# A nanobody against the charged and nonpolar face of a CoA pyrophosphatase

A surface that mixes arginines with exposed hydrocarbon poses an awkward chemical problem. A binder has to cover the nonpolar side chains without burying the neighbouring charges unpaired. That was the situation at this site on a CoA pyrophosphatase from a Planctomycetota bacterium. All the structures and binding outcomes here came from computation, and none was measured.

The target sequence: MSLPQPDELAARLRAHRAPEAHAPPARRSAVAAVLRTVDEGPEVLLMTRAQHAADPWSGQVSLPGGRRDPGDADLLATAIRETREEAGLDLGVEAELLCRLASVGARARGRVIDMDVTPFVFQVGEVSPAPGPEASELFWLPLARVATGEFDSEYRYERDGLVHRMPCWRFERRVIWGLTYGMLKGLLEVVLTSPRS

The starting nanobody: EVQLVESGGGLVQPGGSLRLSCAASDYTISGYFMGWYRQAPGKGREFVAAIDDRGETDYADSVKGRFTISRDNSKNTVYLQMNSLRAEDTAVYYCAAANIMTGGLLYWGQGTQVTVSS

Computed backbone of the complex, before any changes:
Amino acid sequence: MSLPQPDELAARLRAHRAPEAHAPPARRSAVAAVLRTVDEGPEVLLMTRAQHAADPWSGQVSLPGGRRDPGDADLLATAIRETREEAGLDLGVEAELLCRLASVGARARGRVIDMDVTPFVFQVGEVSPAPGPEASELFWLPLARVATGEFDSEYRYERDGLVHRMPCWRFERRVIWGLTYGMLKGLLEVVLTSPRS
Amino acid sequence: EVQLVESGGGLVQPGGSLRLSCAASDYTISGYFMGWYRQAPGKGREFVAAIDDRGETDYADSVKGRFTISRDNSKNTVYLQMNSLRAEDTAVYYCAAANIMTGGLLYWGQGTQVTVSS
Repeated sequence: MSLPQPDELAARLRAHRAPEAHAPPARRSAVAAVLRTVDEGPEVLLMTRAQHAADPWSGQVSLPGGRRDPGDADLLATAIRETREEAGLDLGVEAELLCRLASVGARARGRVIDMDVTPFVFQVGEVSPAPGPEASELFWLPLARVATGEFDSEYRYERDGLVHRMPCWRFERRVIWGLTYGMLKGLLEVVLTSPRS
Repeated sequence: EVQLVESGGGLVQPGGSLRLSCAASDYTISGYFMGWYRQAPGKGREFVAAIDDRGETDYADSVKGRFTISRDNSKNTVYLQMNSLRAEDTAVYYCAAANIMTGGLLYWGQGTQVTVSS
């Protein structure tokens, strides 16, 4: 699959209208999908959380973001605040907001987590992100190469005698899976789908 | 791969109390949602209690008023105080952790047995 040219890609994102959540959960978070355009196409900013890694072949990879604080006017404000703290970017000044994507649930079996995560897509120009205290590193994922299937893989783990297989992307020494994978698949679906019949 | 170790289980009479502990190693729990589940023989795991990264709690209806979850981030430990225990509380109790930024992947401990029997 080939991504559209940068102007068309941005136009598809600006035109996207995500449905409203049907029944809001007790807790809400927001993340920022920060896009830049380089010669090889669009890239999205990701971070590895500052955690003691138990597996050197994978780290927990996420979009910048976090839980809404009482002082945040809305979830967009949450995404902007968290990205400043975690990646050193002021999206309110340095970025154009393109769209909100559909919220995804972060629900553990039972009720340990009952939370939606809402991604907001931003376009930046030349920026110099830097990891804050909660990030061990920042990196850019090349979406054109993701769209070709180059990084398609499976995240496999064994639990209770059963083998579980989850889709993921393996990019360099990183594994992108779970909620982050799902949100970025949603972004790719928007940009790969022609806006009409 | 997340190392969660439960302790404090055992045999107790109805009406008695136990305090379970869940200690985490190789990571800090301060940014995690923490919880307890239980599994009785022949049943699936059921939710018991949760405490989020800000200290807000939630409980299954069957344990409200009897069980209290708490966390001590300085000791990297989560507790479940179980009072007024009943035979129906007999189960293996599991500690669970989820990171809110990675979308709720649960990390499980190995479990500790609680038996309520006269």

Residues are numbered sequentially along each chain, not by an antibody scheme. A script chose the swaps, always in the binder, and each design was built on and compared with the current lead, initially the starting nanobody.

## The Val112 and Ile113 patch and its neighbours

The first design changed Ala50 to Tyr and Asp53 to Gly, both in CDR2, and predicted affinity fell sharply. Ala50 had rested against the target's Val112, while Asp53 had formed a salt bridge with its Arg67. The variant could not be placed reliably, but a ring may have crowded the valine, and glycine had no charge to offer the arginine.

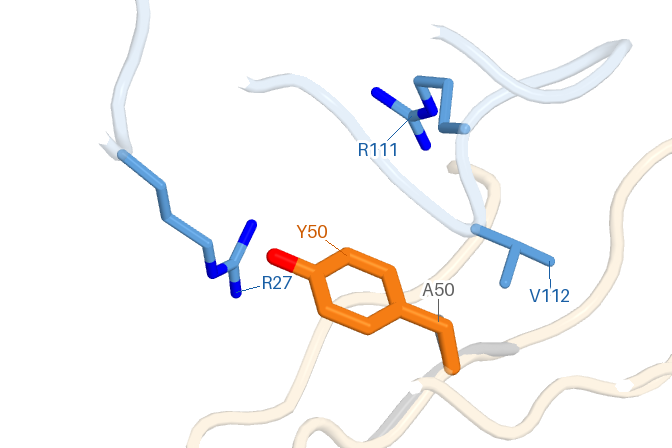
Ala50 to Tyr, laid onto the earlier pose near target Arg27, Arg111 and Val112, with the old side chain gray, the new one orange and target residues blue. These views use one predicted model apiece and draw its polar contacts as dashes; a bond that most other predictions lack is treated as absent in the text.

In CDR3, Asn99 to Ser and Gly103 to Ser together gave weaker predicted binding. Asn99 had only grazed the target's Gln51, Gln60 and Ile113, and Gly103 its Arg107 and Leu179. Such light contacts did not explain the loss, and the variant's position was uncertain.

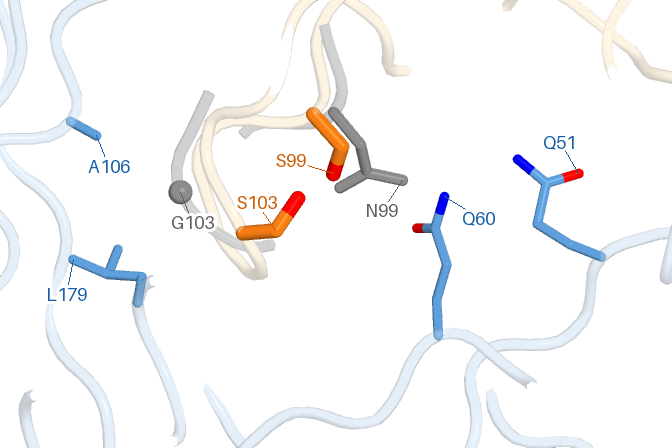
Asn99 to Ser and Gly103 to Ser, laid onto the earlier pose near target Gln51, Gln60, Ala106 and Leu179.

With Ala98 to Ile and Gly104 to Asp, again in CDR3, predicted affinity decreased. Ala98 had leaned on the target's Ile113, and Gly104 had brushed Ala108 and Ile113. No trustworthy complex emerged, though extra bulk and a charge beside this nonpolar patch were both plausible costs.

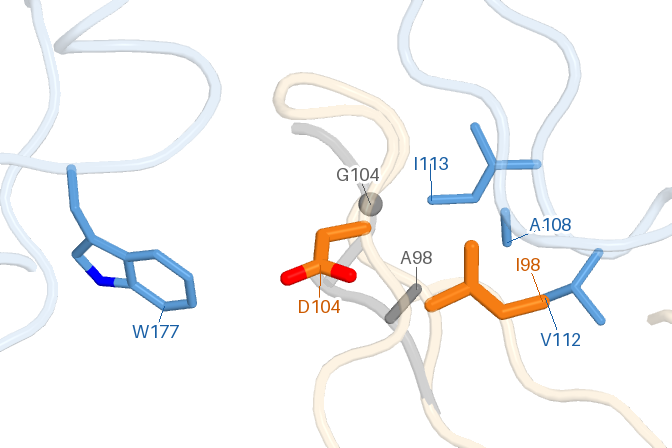
Ala98 to Ile and Gly104 to Asp, laid onto the earlier pose near target Ala108, Val112, Ile113 and Trp177.

Next came Phe33 to Tyr in CDR1 and Leu105 to Val in CDR3, and predicted affinity was lower. Phe33 had covered the target's Arg27, Val112 and Ile113, and Leu105 had lain against Trp177. The new arrangement was doubtful. The added hydroxyl may have lacked a partner, or the shorter valine may have fallen short of the tryptophan.

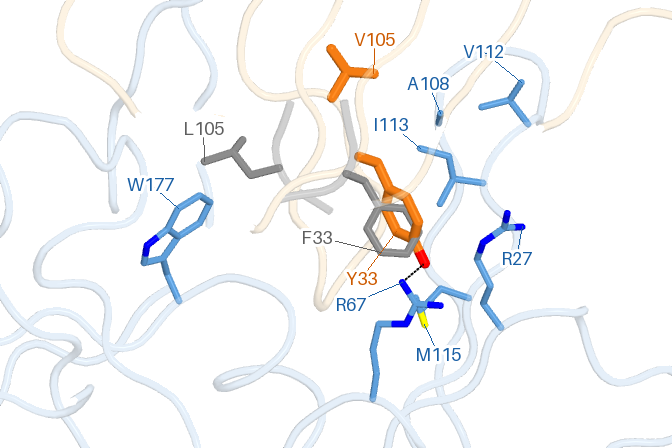
Phe33 to Tyr and Leu105 to Val, with target Arg27, Val112, Ile113 and Trp177.

Pairing Phe33 to Tyr with Ala98 to Met was expected to reduce affinity greatly. Both original residues had touched the target's Ile113, so enlarging them together may have overfilled that space. The variant had no dependable placement to confirm this.

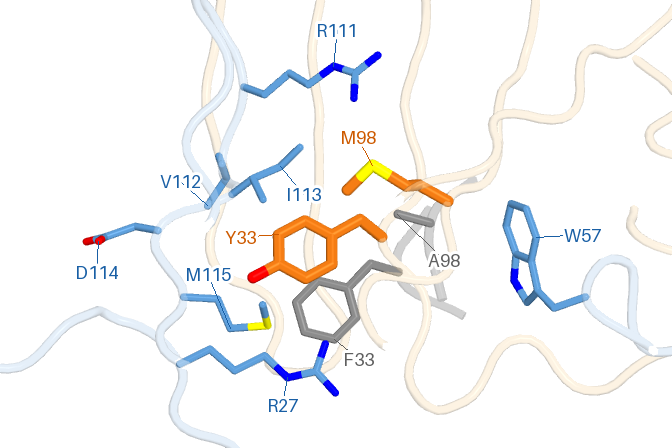
Phe33 to Tyr and Ala98 to Met, with target Arg27, Val112, Ile113 and Met115.

## The Arg67 edge and the Val31 surface

When CDR2 received Glu56 to Asp and Asp58 to Thr, predicted binding was much weaker. Glu56 had paired with the target's Arg67, and Asp58 had lain at the fringe of Arg111. The binding geometry was unresolved, but shortening one acid and removing the other plausibly left these arginines less well compensated.

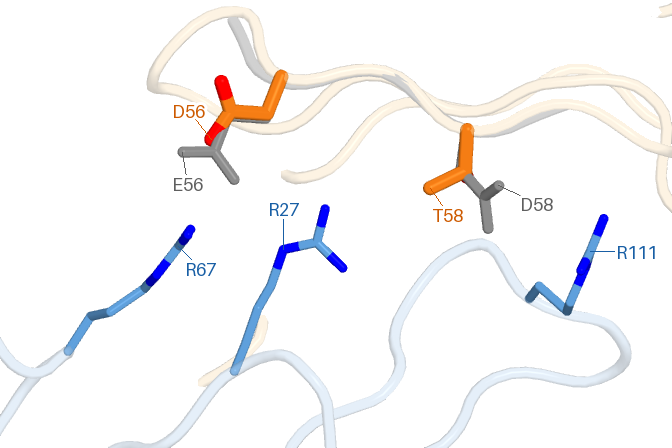
Glu56 to Asp and Asp58 to Thr, laid onto the earlier pose near target Arg27, Arg67 and Arg111.

Another design carried Asp53 to Glu in CDR2 and Met101 to Trp in CDR3, and predicted affinity rose. Glu53 kept the salt bridge to the target's Arg67. Where the methionine had only skimmed Val31, Arg49, Ser62 and Leu63, the tryptophan settled against the first three, although binder Thr102 lost its contact with Gln60. The broad indole ring was the likelier source of the gain, but the swaps were not tested apart. Both were carried into the current lead.

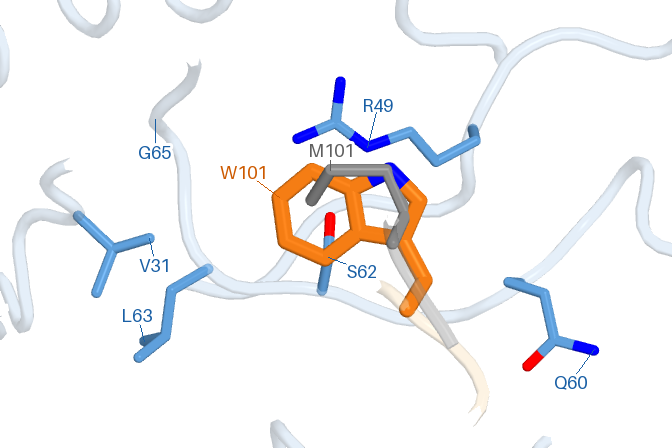
Met101 to Trp, with the old binder laid onto the new pose beside target Val31, Arg49, Ser62 and Leu63.

## The Trp57 region and the Met115 patch

In CDR1, Tyr32 to Trp with Phe33 to Asp brought a large decrease in predicted affinity. In the current lead, Tyr32 had hydrogen-bonded to the target's Asp55 and touched Trp57, while Phe33 had spanned Arg27, Val112, Ile113 and Met115. The variant found no convincing position. An acid might have suited the arginine, but was probably a poor cover for the nonpolar residues, and the tyrosine hydroxyl was gone as well.

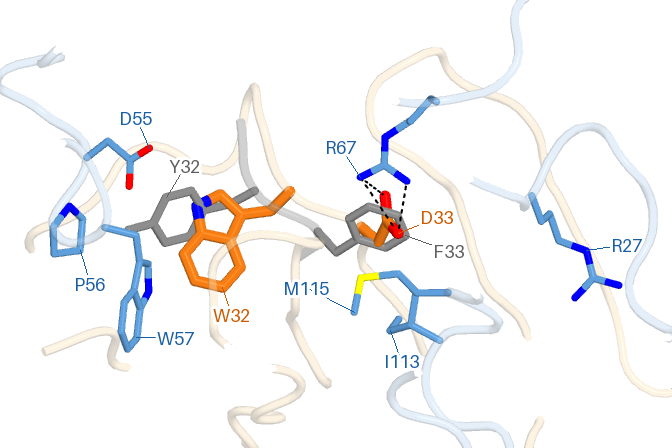
Tyr32 to Trp and Phe33 to Asp, with target Arg27, Asp55, Trp57, Ile113 and Met115.

Changing Ile100 to Val and Tyr107 to Val in CDR3 made predicted binding stronger. Val100 retained the contacts with the target's Ala106 and Met115, and Val107 kept Pro56 and Trp57 while giving up Arg159. Binder Ala98 lost touch with Ile113, but new backbone hydrogen bonds joined binder Trp101 to target Leu179 and binder Gly103 to target Arg107. Smaller side chains may have let the loop seat more closely. This design became the current lead.

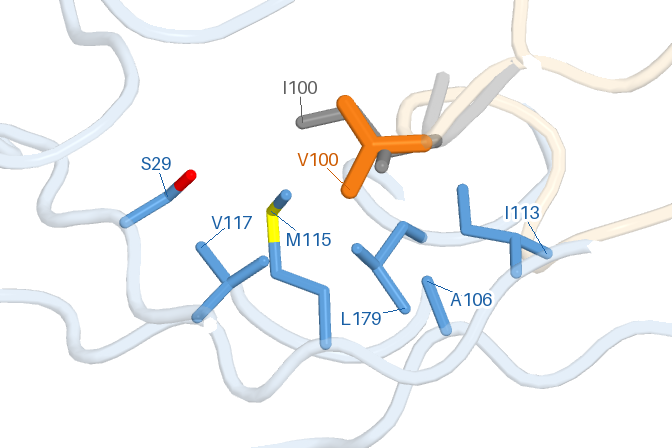
Ile100 to Val, with target Ala106, Ile113, Met115 and Leu179.

Arg54 to Tyr in CDR2 then came with Thr102 to His in CDR3, and predicted affinity fell steeply. Despite lying against the like-charged target Arg67, Arg54 had hydrogen-bonded to the backbone of Arg68 and formed a salt bridge with Asp69. Thr102 had nestled against Trp57 and Trp177. With no reliable complex, the lost charge pair and a bulkier ring beside the tryptophans both remained possible causes.

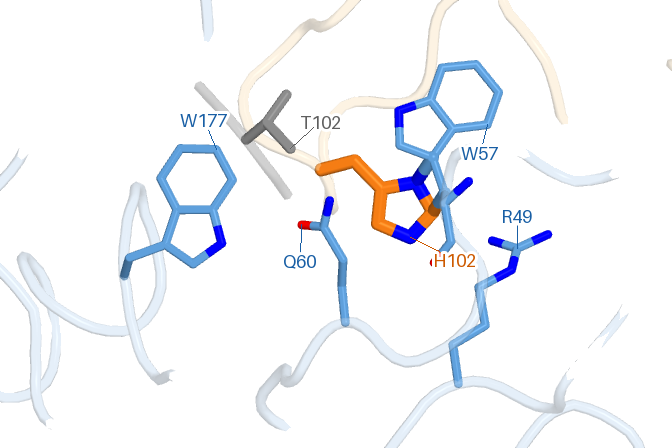
Thr102 to His, with target Arg49, Trp57, Gln60 and Trp177.

After Tyr27 to Gln in CDR1 and Leu106 to Phe in CDR3, predicted affinity was lower. Tyr27 had lain on the target's Asp55 and Pro56, whereas glutamine made only glancing contact around Gln51. Phe106 kept Val112 and gained a backbone hydrogen bond to Tyr157, but lost the leucine's contact with Ala108. Binder Val2 also left Pro56, and Tyr32 left Asp55 and Trp57, suggesting that this flank had loosened.

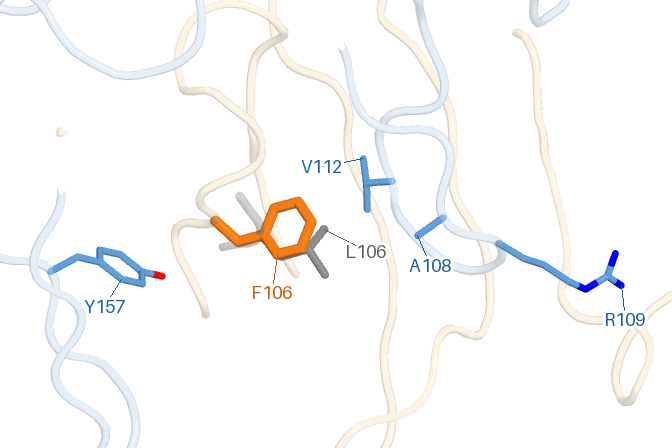
Leu106 to Phe, with target Ala108, Arg109, Val112 and Tyr157.

## The Val31 surface and the Arg111 loop

The CDR3 pair Trp101 to Leu and Leu106 to Ile was expected to reduce affinity substantially. Leu101 touched the target's Gly66 and Val117, abandoning the tryptophan's contacts with Val31, Arg49, Gln60 and Ser62 and its backbone bond to Leu179. Ile106 held Ala108 but not Val112. The whole binder shifted, and its Phe33 also came off Val112. New contacts from binder Glu56 and Thr102 apparently did not compensate.

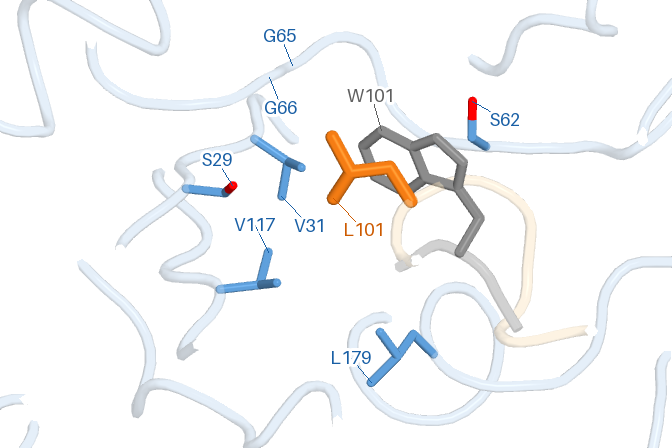
Trp101 to Leu, with target Val31, Ser62, Gly66, Val117 and Leu179.

Predicted affinity decreased with Tyr59 to Thr in CDR2 and Gly104 to Leu in CDR3. The backbone hydrogen bond from position 59 to the target's Arg111 disappeared, while Leu104 reached Trp177, which the glycine had not. Binder Asp58 traded its salt bridge with Arg111 for one with Arg27, and framework Tyr37 lost its packing against Arg109. The grip on this target loop seemed to have slipped, despite gains elsewhere.

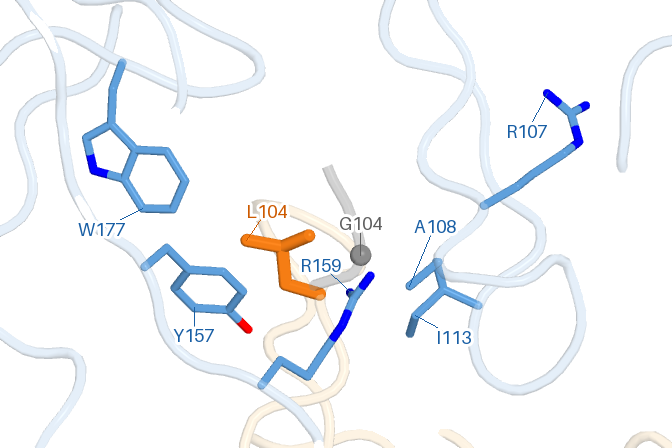
Gly104 to Leu, with target Arg107, Ala108, Ile113 and Trp177.

For Gly35 to Trp in CDR1 with Asp58 to Gln in CDR2, predicted binding was far weaker. Gly35 had sat just within reach of the target's Val112, perhaps with no room for an indole, and neutral glutamine could not reproduce the salt bridge from Asp58 to Arg111. How the variant would sit remained unclear.

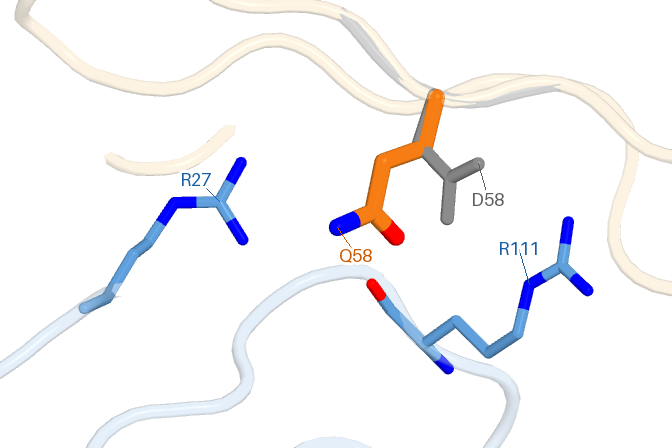
Asp58 to Gln, laid onto the earlier pose near target Arg27 and Arg111.

Swapping Tyr32 to Ile in CDR1 and Trp101 to Arg in CDR3 led to much lower predicted affinity. Isoleucine could not supply the tyrosine's hydrogen bond to the target's Asp55, and arginine put a positive charge where the indole had lain against Arg49. Repulsion was a reasonable guess, but the complex was too uncertain to show it.

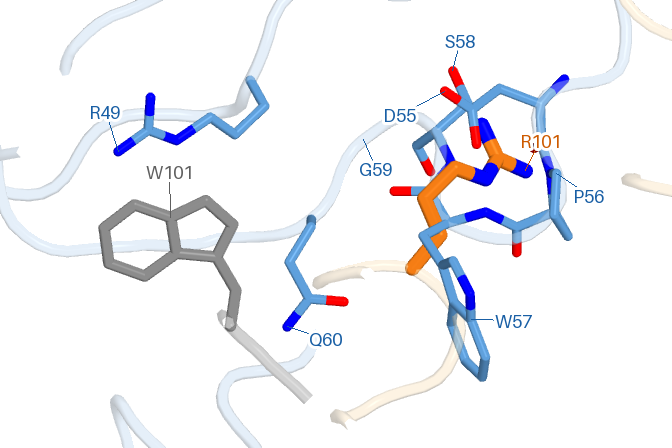
Trp101 to Arg, laid onto the earlier pose near target Arg49, Asp55, Trp57 and Gln60.

With Tyr59 to Trp in CDR2 and Leu106 to Lys in CDR3, predicted affinity fell. Like threonine, tryptophan at 59 lost the backbone bond to the target's Arg111, hinting that the tyrosine helped position the chain. Lys106 kept Val112, lost Ala108 and brought its charge close to Arg159. The salt bridge from binder Asp58 to Arg111 and the backbone bond from binder Gly103 to Arg107 also vanished.

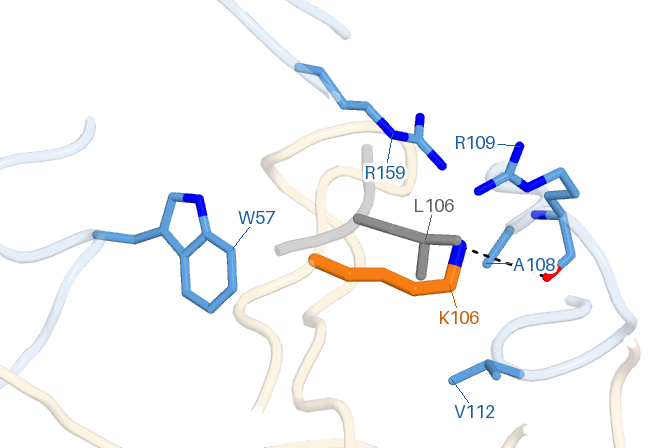
Leu106 to Lys, with target Ala108, Arg109, Val112 and Arg159.

## The Gln51 rim and the tip of CDR3

A design with Tyr27 to Ser in CDR1 and Asn99 to Tyr in CDR3 had higher predicted affinity. Ser27 exchanged the tyrosine's packing on the target's Asp55 and Pro56 for a hydrogen bond to Gln51. Tyr99 also bonded to Gln51 and lay against Gln60, where the asparagine had touched Trp57, and binder Ala98 regained Ile113. Hydroxyls suit a glutamine amide, which both donates and accepts hydrogen bonds, though neither swap could be credited alone. Both joined the current lead.

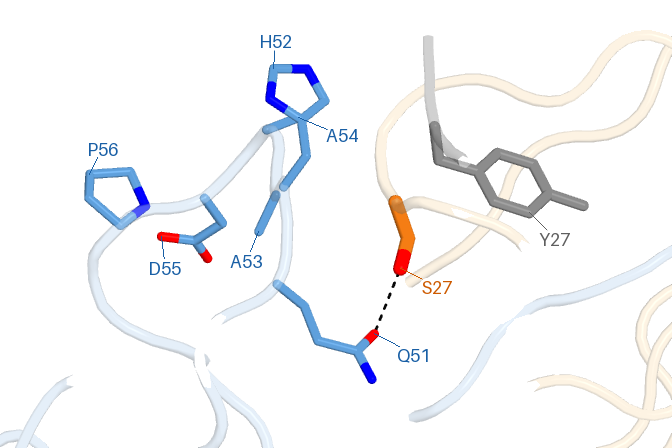
Tyr27 to Ser, with target Gln51, His52, Asp55 and Pro56.

Trp101 to Tyr and Leu105 to Phe, both in CDR3, produced a large fall in predicted affinity. Tyr101 kept the target's Val31, touched Val117 and hydrogen-bonded to Ser29, but lost Arg49, Ser62, Gly65 and the backbone bond to Leu179. Phe105 added Met166 to the leucine's contacts with Tyr157 and Trp177. Binder Tyr99 gained a bond to Arg49, while Val2 and Tyr59 lost their backbone bonds to Arg159 and Arg111. An aromatic ring at 101 apparently did not suffice, although the phenylalanine may have shared the blame.

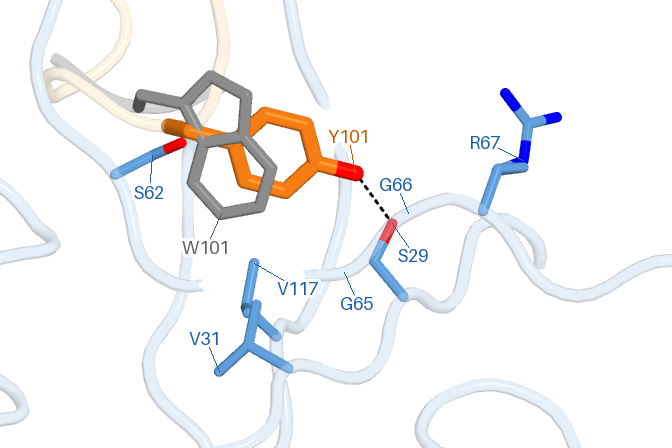
Trp101 to Tyr, with target Ser29, Val31, Ser62, Gly65 and Val117.

## The whole interface

The best design overall carried Tyr27 to Ser, Asp53 to Glu, Asn99 to Tyr, Ile100 to Val, Met101 to Trp and Tyr107 to Val. Its predicted binding was far stronger than that of the starting nanobody, with moderate confidence in the modelled interface.

Its sequence: EVQLVESGGGLVQPGGSLRLSCAASDSTISGYFMGWYRQAPGKGREFVAAIDERGETDYADSVKGRFTISRDNSKNTVYLQMNSLRAEDTAVYYCAAAYVWTGGLLVWGQGTQVTVSS

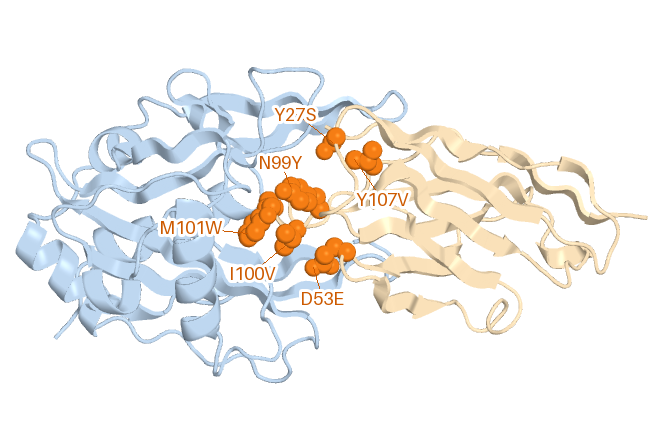
The whole final complex, with the target pale blue, the binder pale orange and the side chains that differ from the start as orange spheres.

## What this target wants from a binder

Because swaps always came in pairs, the preferences at single positions are inferences. The predictions favored tryptophan at binder position 101, lying across the target's Val31, Arg49, Ser62 and Gly65. They also favored a CDR3 with Val100 and Val107, whose backbone bonded to the target's Leu179 and Arg107.

The nonpolar patch formed by the target's Ala108, Val112, Ile113 and Met115 was best served by binder Phe33, Val100 and Leu106, with small residues at 35, 50, 98 and 104. Binder Thr102 and Leu105 covered the target's Trp177.

Around the edge, the predictions favored acids at binder positions 52, 53, 56 and 58, facing the target's Arg27, Arg67 and Arg111. Binder Arg54 answered the target's Asp69, Tyr59 held Arg111 through its backbone, and Ser27 and Tyr99 offered hydrogen bonds to Gln51.

The changes to avoid, by these predictions, were replacing Trp101, removing the CDR2 acids, adding bulk or charge against the nonpolar patch, and placing positive side chains at 101 or 106, near the target's Arg49 and Arg159.